The target is a 4Fe-4S ferredoxin-type domain-containing protein from Betaproteobacteria.

Target sequence: MKTSRQVPNPVIDTARCTGCGWCVPTCHLHLLSLERQGWEKFSVLSNADACTGCTKCAVRCPFGAITMQPSPD

Starting antibody Fv, numbered sequentially along each chain: VH: QVQLVESGPEMRKPGESLKISCKTSGYTFTSYFIAWVRQLPGKGLQWMGIIHPRNSQTRYHPSVQGHVTMSTDSSLTTAYLQWSSLKASDTGIYYCARLDTEGDGLRIFDSWGQGTLVTVSS VL: DIQLTQSPDSLAVSLGERATINCKSSQSLYEYYYGKNYLAWYQHKSGQPPKLLFFWGSNRASGVSDRFSGSGSGTDFTLTIDNLQAEDVALYYCQHTDYGNYNFGQGTKLEIK

Backbone model:
């Protein structure tokens, strides 16, 4: 049985996220952006397959809204 | 149109509690951080912390962490700053401000309250 | 934590002359993703709340006289007031933000000579 290597991806907890956008510039691959939902905005990850798992966005979130979690197969 | 109106001057003794307020109007309260900035006697401006009204997320300056508590009441569009035990060194002017982060890379205090004088003396 | 140092701490300038206030940061304030310097200037007159003058180093806030200008990049920033007027007497602060920090410089007191 072949096991695949998994790179952890950032998961944004929208209950904790303030939409401040401070995480956006931390991603050198430009995978994070702000998305508006009504009167609120949140950080979202796009193109998750490109993520290298570097953790910079999670480390630099001042509100603990981003955690690194394994990608499902 | 955007207004922040702070509560009036306060006189207290060391060890007493205090809660001051910042009533906002003219914008969507839950869309912007509120910051607290103080000026102690003979000192410059010092940021104390920021709070987001939507989910009560906070970030405190280390010099006041554990000494003050920020909170909001969205039904009253009001932010609060409180001490459980004042020190004489807390004497100063306390401003609330709206932190605008809505533009790409924008991070400014664009609207300010008039300031609340807090005097703490024996 | 980024430290901001203003110079001079105080200055006196004759009416109609130019006042120059410098702000130096311990680290670059240039953010490559947005291409902006995270540096703002505030004016604080006695008895009034602070007033925003500039953001992103050189972007003028609404209602600020064209006698004021903001310049600089990276670690070195300048606020310049041309044709100094009596109403310009105030404390002036630079301010930086990164990742939830909102540090002010120590302030510069401007007086009429």
């Amino acid at each position: 049985m072949k096991t695949s290597r998994q790179v952890p991806n950032p998961v944004i907890d929208t209950a904790r996220c303030t939409g401040c956008g401070w995480c956006v510039p931390t991603c050198h691959l430009h995978l994070l952006s702000l998305e508006r939902q009504g009167w609120e905005k949140f950080s979202v990850l796009s193109n998750a397959d490109a993520c290298t798992g570097c953790t910079k966005c999670a480390v630099r979130c001042p509100f603990g809204a981003i955690t690194m979690q394994p990608s499902p197969d | 149109q955007v207004q922040l109106v702070e509560s009036g001057p306060e006189m207290r003794k060391p060890g007493e509690s205090l809660k001051i307020s910042c009533k906002t109007s003219g914008y969507t309260f839950t869309s912007y951080f509120i910051a607290w900035v103080r000026q102690l006697p003979g000192k410059g401006l010092q940021w104390m912390g920021i709070i987001h009204p939507r989910n009560s997320q906070t970030r405190y300056h280390p010099s006041v962490q554990g000494h003050v508590t920020m909170s909001t009441d969205s039904s009253l569009t009001t932010a609060y700053l409180q001490w459980s035990s004042l020190k004489a060194s807390d004497t100063g002017i306390y401003y609330c401000a709206r932190l605008d982060t809505e533009g790409d890379g924008l991070r400014i205090f664009d609207s300010w309250g008039q300031g609340t004088l807090v005097t703490v003396s024996s | 934590d980024i430290q901001l140092t203003q110079s001079p701490d105080s200055l006196a300038v004759s009416l109609g002359e130019r006042a120059t206030i410098n702000c130096k940061s311990s680290q670059s304030l240039y953010e490559y993703y947005y291409g902006k310097n995270y540096l703002a200037w505030y004016q604080h007159k006695s008895g009034q709340p602070p007033k925003l003058l500039f953001f992103w180093g050189s972007n003028r806030a609404s209602g600020v006289s064209d006698r004021f200008s903001g310049s600089g990049s990276g670690t070195d920033f300048t606020l310049t007031i041309d044709n100094l007027q009596a109403e310009d007497v105030a404390l002036y602060y630079c301010q930086h933000t990164d990742y939830g920090n909102y540090n002010f410089g120590q302030g510069t007191k401007l007086e009429i000579k």

All structures and binding outcomes here are computed predictions, not measurements.

## Variant 1

The swaps are isoleucine in place of heavy Thr58, phenylalanine in place of heavy Arg107 and phenylalanine in place of light Tyr99. The threonine grazes target Phe63, and the arginine lies against target Trp22. The tyrosine contacts target Trp22 and Thr26 and hydrogen-bonds to Arg60.

With these swaps, the design is predicted to outperform the start, and it becomes the baseline. Heavy Ile58 still grazes target Phe63, heavy Phe107 keeps the Trp22 contact, and light Phe99 has no steady partner. Aromatic packing against the tryptophan may help, although no swap is tested alone.

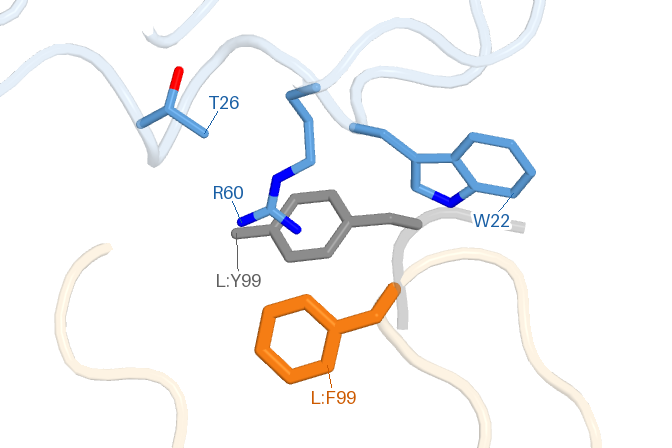
Phenylalanine (orange) in place of light Tyr99 (gray), with target Trp22, Thr26 and Arg60 (blue). Here and below, any dashes link polar atoms that lie close in one sampled model; some don't hold up in repeat predictions, and the text doesn't count them.

## Variant 2

This variant has leucine in place of heavy Phe33, lysine in place of heavy Glu102 and alanine in place of light Gly100. The phenylalanine covers target Thr18, Cys20 and Phe63, the glutamate forms salt bridges with target Arg36 and Lys41, and the glycine brushes target Trp22.

Predicted binding deteriorates sharply, and the baseline stands. No reliable pose emerges, but losing the ring and reversing a charge beside basic residues are both plausible costs.

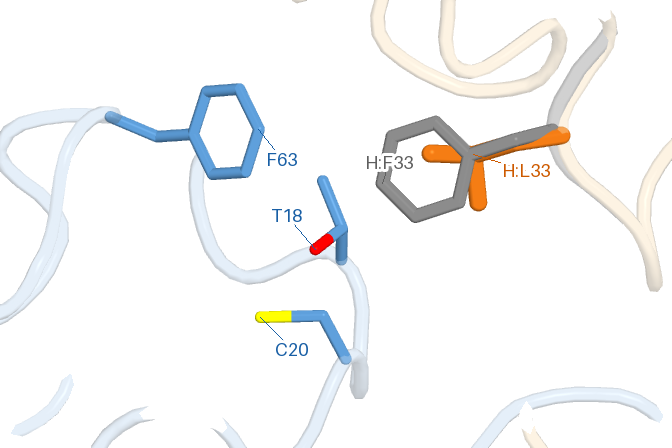
Leucine in place of heavy Phe33, overlaid on the baseline pose, with target Thr18, Cys20 and Phe63.

## Variant 3

The heavy chain takes proline in place of Thr28, asparagine in place of Arg54 and proline in place of Phe107, alongside aspartate in place of light Gly100. The threonine touches target Trp39, and the arginine meets the target's Cys17 backbone, Glu40 and Phe42. The other two adjoin target Trp22.

Modelled binding gets much worse, and the swaps are dropped. The pose is uncertain, though asparagine may lack the necessary reach and the prolines may distort their loops.

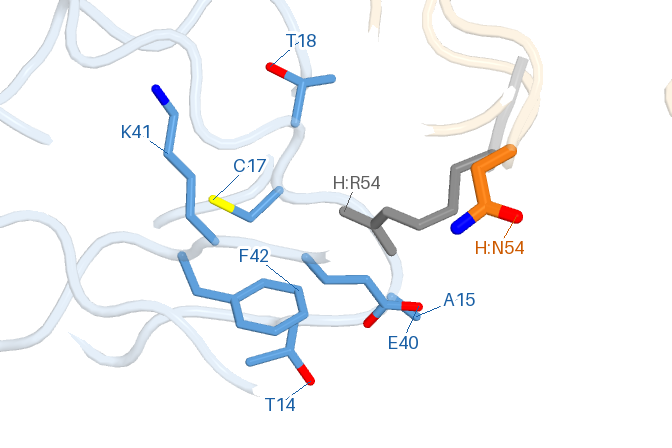
Asparagine in place of heavy Arg54, overlaid on the baseline pose, with target Cys17, Glu40 and Phe42.

## Variant 4

Asparagine in place of heavy Ser31 and phenylalanine in place of heavy Gln57 accompany aspartate in place of light Glu31 and asparagine in place of light Tyr34. The old heavy residues hydrogen-bond to the target backbone at Trp39 and Arg16, respectively, while the light pair borders target Pro25.

The prediction is a large regression from the baseline, which is kept. No dependable complex results; one possible cause is that phenylalanine cannot supply glutamine's hydrogen bond.

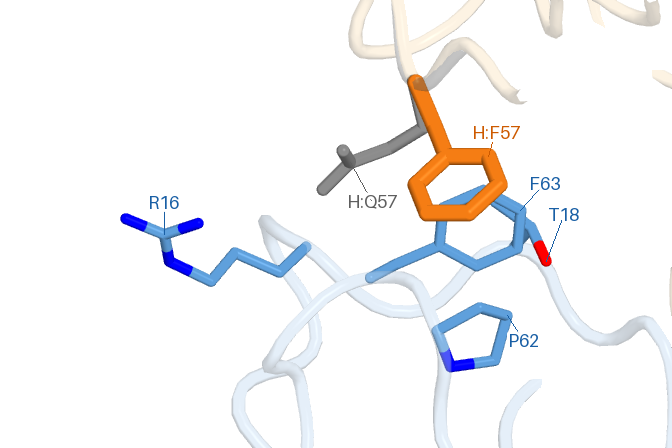
Phenylalanine in place of heavy Gln57, overlaid on the baseline pose, with target Arg16, Thr18 and Phe63.

## Variant 5

The swaps are tryptophan in place of heavy Phe107, isoleucine in place of light Thr97 and proline in place of light Phe99. Only heavy Phe107 has a steady partner beforehand, target Trp22.

The baseline is predicted to remain the better binder and is retained. Heavy Trp107 hydrogen-bonds to the target's Cys20 backbone, and light Pro99 meets Cys20 and Trp22. However, heavy Phe33 loses target Cys20 and heavy Glu102 loses its bridge to target Lys41, which may outweigh the gains.

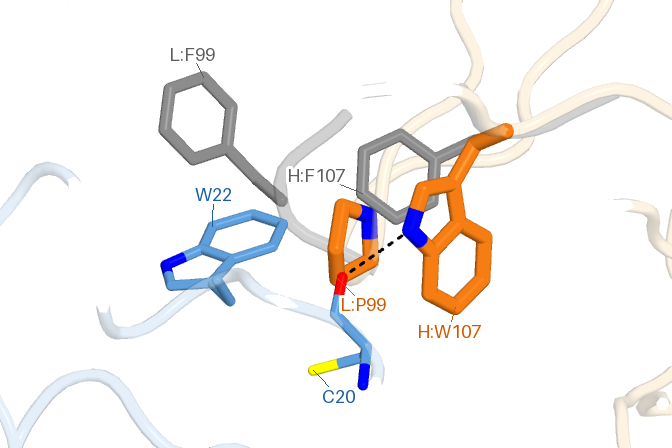
Proline in place of light Phe99 and tryptophan in place of heavy Phe107, with target Cys20 and Trp22 and the baseline overlaid on the new pose.

## Variant 6

This variant puts histidine in place of heavy Ile50, tryptophan in place of light Tyr33 and serine in place of light Gly100. The isoleucine has no lasting contact, the tyrosine rests on target Val24, Pro25 and His30, and the glycine skims target Trp22.

Computed binding deteriorates greatly, so the baseline stays. The binder cannot be placed reliably, but tryptophan may be too bulky for the tyrosine's site.

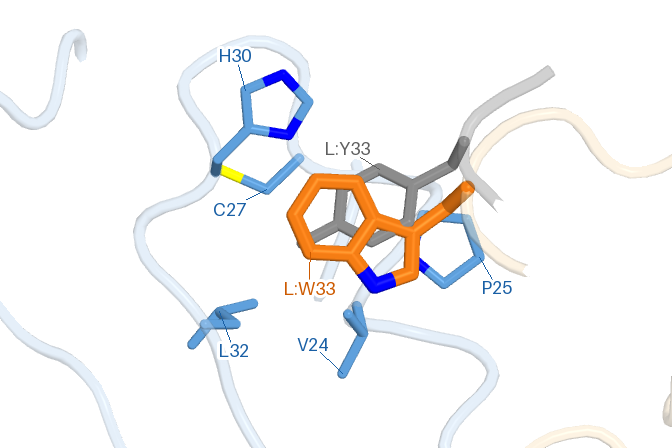
Tryptophan in place of light Tyr33, with target Val24, Pro25 and His30.

## Variant 7

Arginine in place of heavy Phe33 comes with methionine in place of light Tyr34 and asparagine in place of light Tyr102. The phenylalanine contacts target Thr18, Cys20 and Phe63, light Tyr34 touches target Pro25, and light Tyr102 has no steady partner.

Predicted binding gets far worse, and the swaps are discarded. The geometry is unresolved, although a charge probably suits the phenylalanine's largely nonpolar patch poorly.

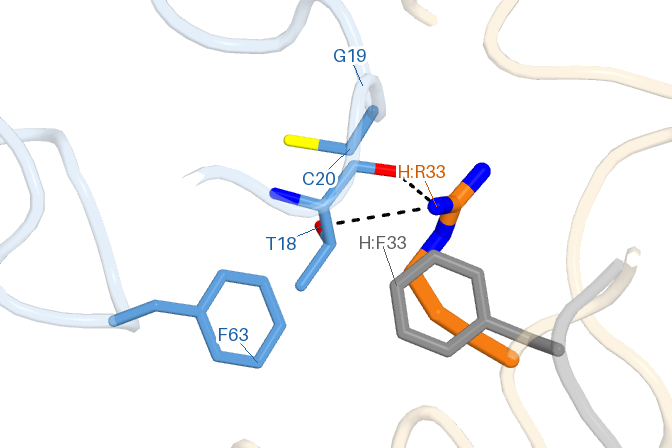
Arginine in place of heavy Phe33, with target Thr18, Cys20 and Phe63.

## Variant 8

The swaps are isoleucine in place of both heavy Gln57 and light Tyr33, and leucine in place of heavy Thr101. The glutamine bonds to the target's Arg16 backbone, the tyrosine covers target Val24, Pro25 and His30, and the threonine's backbone bonds to target Lys41.

The result is a steep predicted regression, leaving the baseline unchanged. No trustworthy pose is found; losing the glutamine's amide or the tyrosine's ring could contribute.

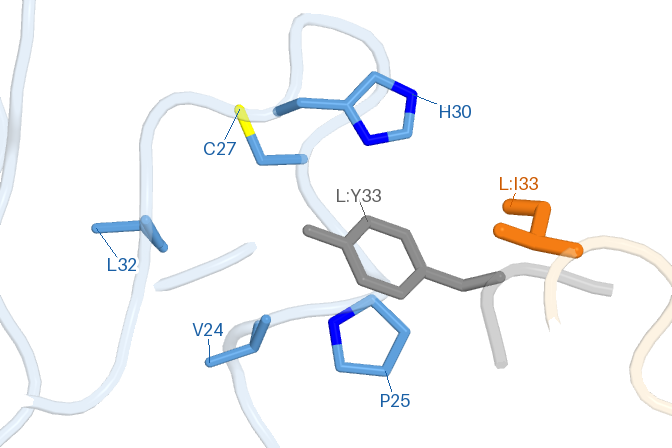
Isoleucine in place of light Tyr33, overlaid on the baseline pose, with target Val24, Pro25 and His30.

## Variant 9

The only swap is arginine in place of heavy Thr28, which lies against target Trp39.

With this swap, the design is expected to outperform the baseline and replaces it. Heavy Arg28 keeps the Trp39 contact, and heavy Arg54 gains a salt bridge to target Glu40. Arginine's long chain and flat, charged tip may cover the tryptophan ring better than threonine does.

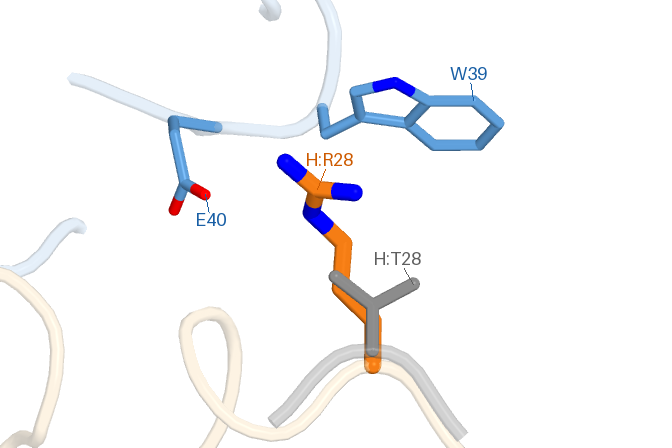
Arginine in place of heavy Thr28, with target Trp39 and Glu40.

## Variant 10

The heavy chain takes tyrosine in place of His52, arginine in place of Thr101 and valine in place of Glu102, with threonine in place of light Asn59. The histidine touches target Thr18, the old threonine's backbone bonds to target Lys41, and the glutamate pairs with target Arg36 and Lys41. The asparagine makes no stable contact.

Predicted binding improves, and all four swaps enter the baseline. Heavy Tyr52 adds a hydrogen bond to target Glu40, and heavy Arg101 bonds to the target's Gly19 backbone, despite the like charge of Lys41 nearby. Heavy Val102 and light Thr59 lack steady partners, but heavy Asp104 now bridges to target Lys41 and touches Leu34. Together, these gains may more than repay the glutamate's lost bridges.

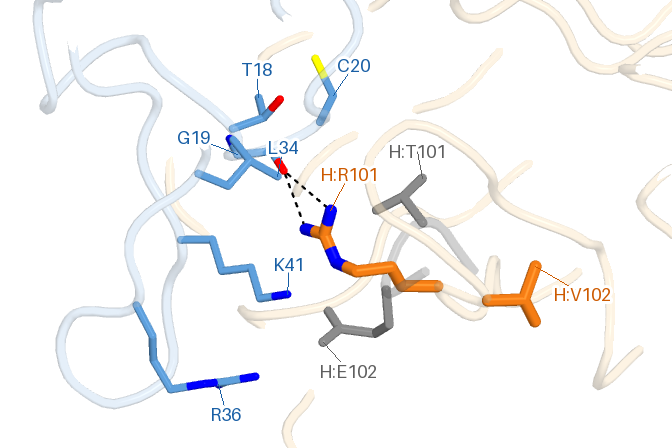
Arginine in place of heavy Thr101 and valine in place of heavy Glu102, with target Gly19, Arg36 and Lys41.

## Variant 11

The single swap is histidine in place of heavy Arg54, which bonds to the target backbone at Thr14 and Cys17 and pairs with Glu40.

Modelled binding gets much worse, so the arginine stays. Histidine still touches target Glu40 but makes none of those bonds, and heavy Asp104 loses its bridge to target Lys41. The site appears to need arginine's reach and charge, consistent with variant 3.

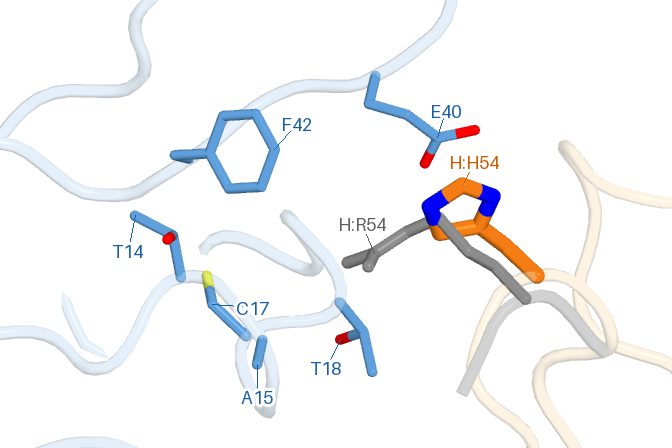
Histidine in place of heavy Arg54, with target Thr14, Cys17 and Glu40.

## Variant 12

This variant has tryptophan in place of heavy Gln57, asparagine in place of light Tyr33 and methionine in place of light Phe99. The glutamine bonds to the target backbone at Arg16 and Phe63, and the tyrosine covers target Val24, Pro25 and His30. In this baseline, the phenylalanine contacts target Trp22, Pro25 and Arg60.

A large regression is predicted, and the baseline holds. Heavy Trp57 lies against target Trp22, Pro62 and Phe63 without the backbone bonds. Light Asn33 retains only target His30, and light Met99 loses Pro25. The added packing apparently cannot offset these losses.

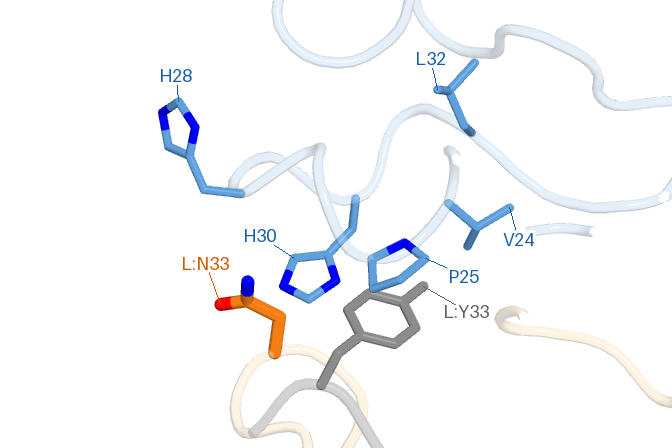
Asparagine in place of light Tyr33, with target Val24, Pro25 and His30.

## Variant 13

The heavy chain takes tyrosine in place of Ser31, leucine in place of Phe33 and tryptophan in place of Ile58. The serine hydrogen-bonds to target Glu40, the phenylalanine covers target Thr18, Cys20 and Phe63, and the isoleucine grazes Phe63.

The baseline remains by far the better predicted binder and is kept. No credible pose is available, but every variant that replaces heavy Phe33 fares badly, suggesting that its ring matters.

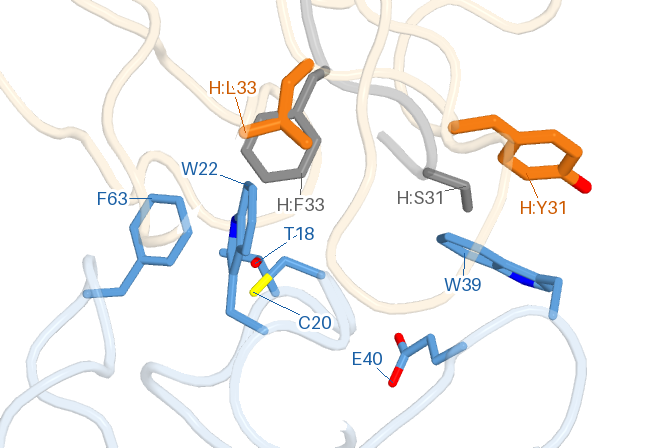
Leucine in place of heavy Phe33 and tyrosine in place of heavy Ser31, with target Thr18, Cys20, Glu40 and Phe63.

## Variant 14

The lone swap is lysine in place of heavy Gly105, whose backbone hydrogen-bonds to target Cys20 and Trp22.

Computed binding deteriorates, and the glycine is retained. Lysine finds no steady partner, heavy Phe107 loses target Trp22, and heavy Asp104 loses target Leu34. Glycine probably allows a close approach or loop shape that a side chain hinders.

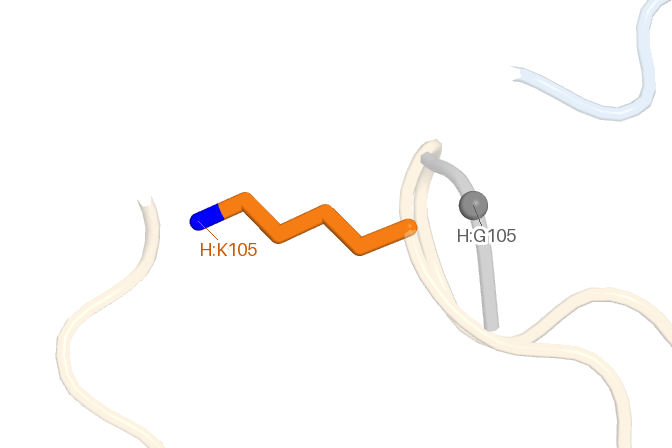
Lysine in place of heavy Gly105, with the baseline overlaid on the new pose and no target residue near enough to draw.

## Variant 15

Phenylalanine in place of heavy Gln57 and serine in place of heavy Gly105 join glutamate in place of light Tyr33 and glycine in place of light Tyr34. Both old heavy residues hydrogen-bond to the target backbone, and both tyrosines rest on target Pro25.

Predicted binding gets far worse, and nothing is carried forward. The pose is undetermined, but the swaps plausibly disrupt backbone bonding and aromatic packing together.

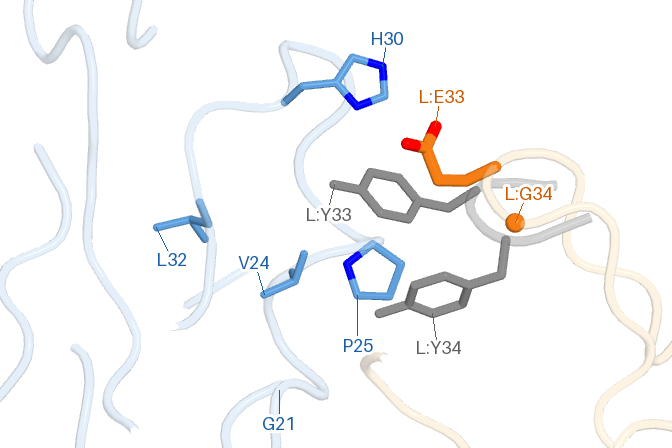
Glutamate in place of light Tyr33 and glycine in place of light Tyr34, overlaid on the baseline pose, with target Val24, Pro25 and His30.

## Variant 16

The heavy chain takes lysine in place of Ser31, arginine in place of Asn55 and tyrosine in place of Arg101, with leucine in place of light Gly100. The old heavy residues bond, respectively, to the target's Glu40, its backbone from Ala15 to Cys17, and its Gly19 backbone. Light Gly100 brushes target Trp22.

The prediction is a severe regression, so the baseline continues. No convincing complex is modelled; arginine may be too long to reproduce asparagine's compact bonding.

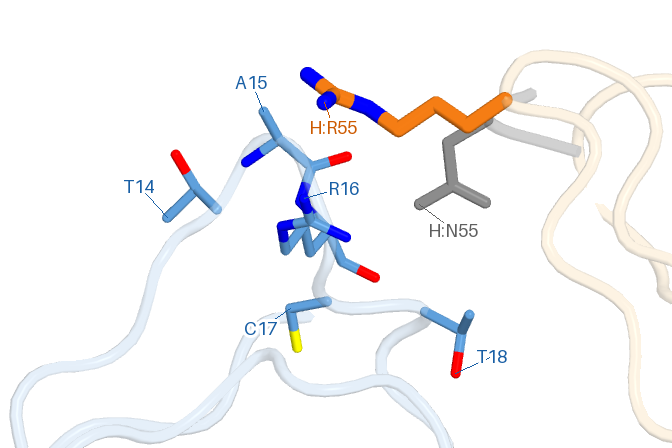
Arginine in place of heavy Asn55, overlaid on the baseline pose, with target Ala15, Arg16 and Cys17.

## Variant 17

The swaps are threonine in place of heavy Arg28, phenylalanine in place of light Tyr34 and leucine in place of light Phe99. The arginine touches target Trp39, both light residues touch target Pro25, and light Phe99 also meets target Trp22 and Arg60.

The baseline is expected to bind far better and stays. Heavy Thr28 loses target Trp39, light Phe34 keeps Pro25, and light Leu99 loses Pro25 while its backbone bonds to Arg60. Heavy Asp104 also loses its salt bridge. Undoing variant 9 likely explains part of the decline.

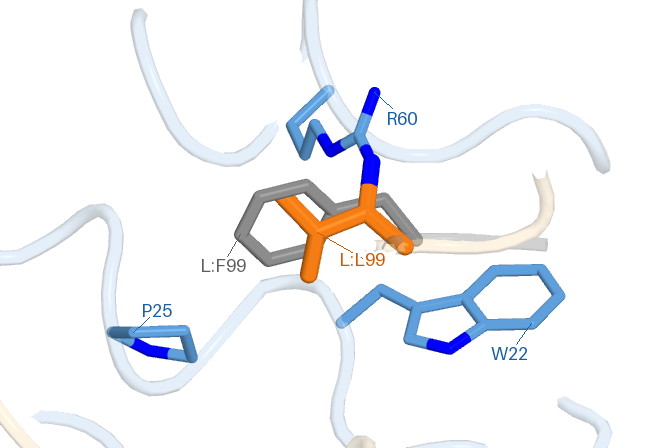
Leucine in place of light Phe99, with target Trp22, Pro25 and Arg60.

## Variant 18

This variant has leucine in place of heavy Tyr52 and tyrosine in place of both light Phe99 and light Gly100. Heavy Tyr52 touches target Thr18 and bonds to Glu40. The phenylalanine contacts target Trp22, Pro25 and Arg60, and the glycine skims Trp22.

Predicted binding deteriorates sharply, and the swaps are dropped. Heavy Leu52 keeps target Thr18 but loses the Glu40 bond. Both new tyrosines meet target Trp22, which loses its bond to heavy Gly105, so crowding there may add to the cost.

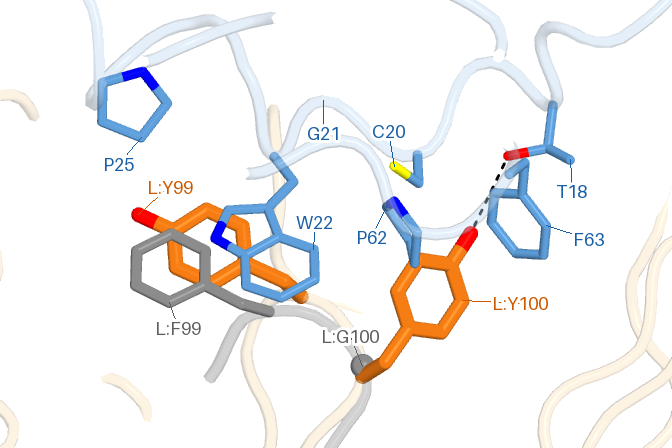
Tyrosine in place of light Phe99 and light Gly100, with target Gly21, Trp22 and Pro62.

## The resulting design

The best design is variant 10, which includes the swaps from variants 1 and 9 and is predicted to bind far better than the start, with a confidently modelled interface.

Final sequence: VH: QVQLVESGPEMRKPGESLKISCKTSGYRFTSYFIAWVRQLPGKGLQWMGIIYPRNSQIRYHPSVQGHVTMSTDSSLTTAYLQWSSLKASDTGIYYCARLDRVGDGLFIFDSWGQGTLVTVSS VL: DIQLTQSPDSLAVSLGERATINCKSSQSLYEYYYGKNYLAWYQHKSGQPPKLLFFWGSTRASGVSDRFSGSGSGTDFTLTIDNLQAEDVALYYCQHTDFGNYNFGQGTKLEIK

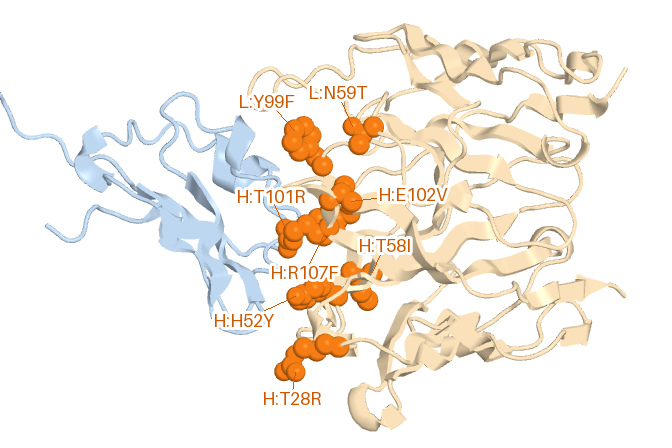
The whole final complex, with the target pale blue, the binder pale orange and side chains that differ from the start as orange spheres.

The predictions favor hydrogen bonds to the target's loop backbone from Thr14 to Cys20, supplied by heavy Arg54, Asn55, Gln57, Arg101 and Gly105. Single swaps give the clearest support for arginine at heavy 54, glycine at heavy 105, and arginine at heavy 28 against target Trp39. Target Glu40 takes polar partners in heavy Ser31, Tyr52 and Arg54, while target Lys41 pairs with acidic heavy Asp104.

Combined swaps suggest, less firmly, that aromatic rings suit the remaining surface: heavy Phe33 on target Thr18, Cys20 and Phe63, heavy Phe107 and light Phe99 around target Trp22, and light Tyr33 and Tyr34 on target Pro25. The predictions disfavor shortening heavy Arg54, adding a side chain at heavy Gly105, making heavy Gln57 hydrophobic, or replacing heavy Phe33 or light Tyr33.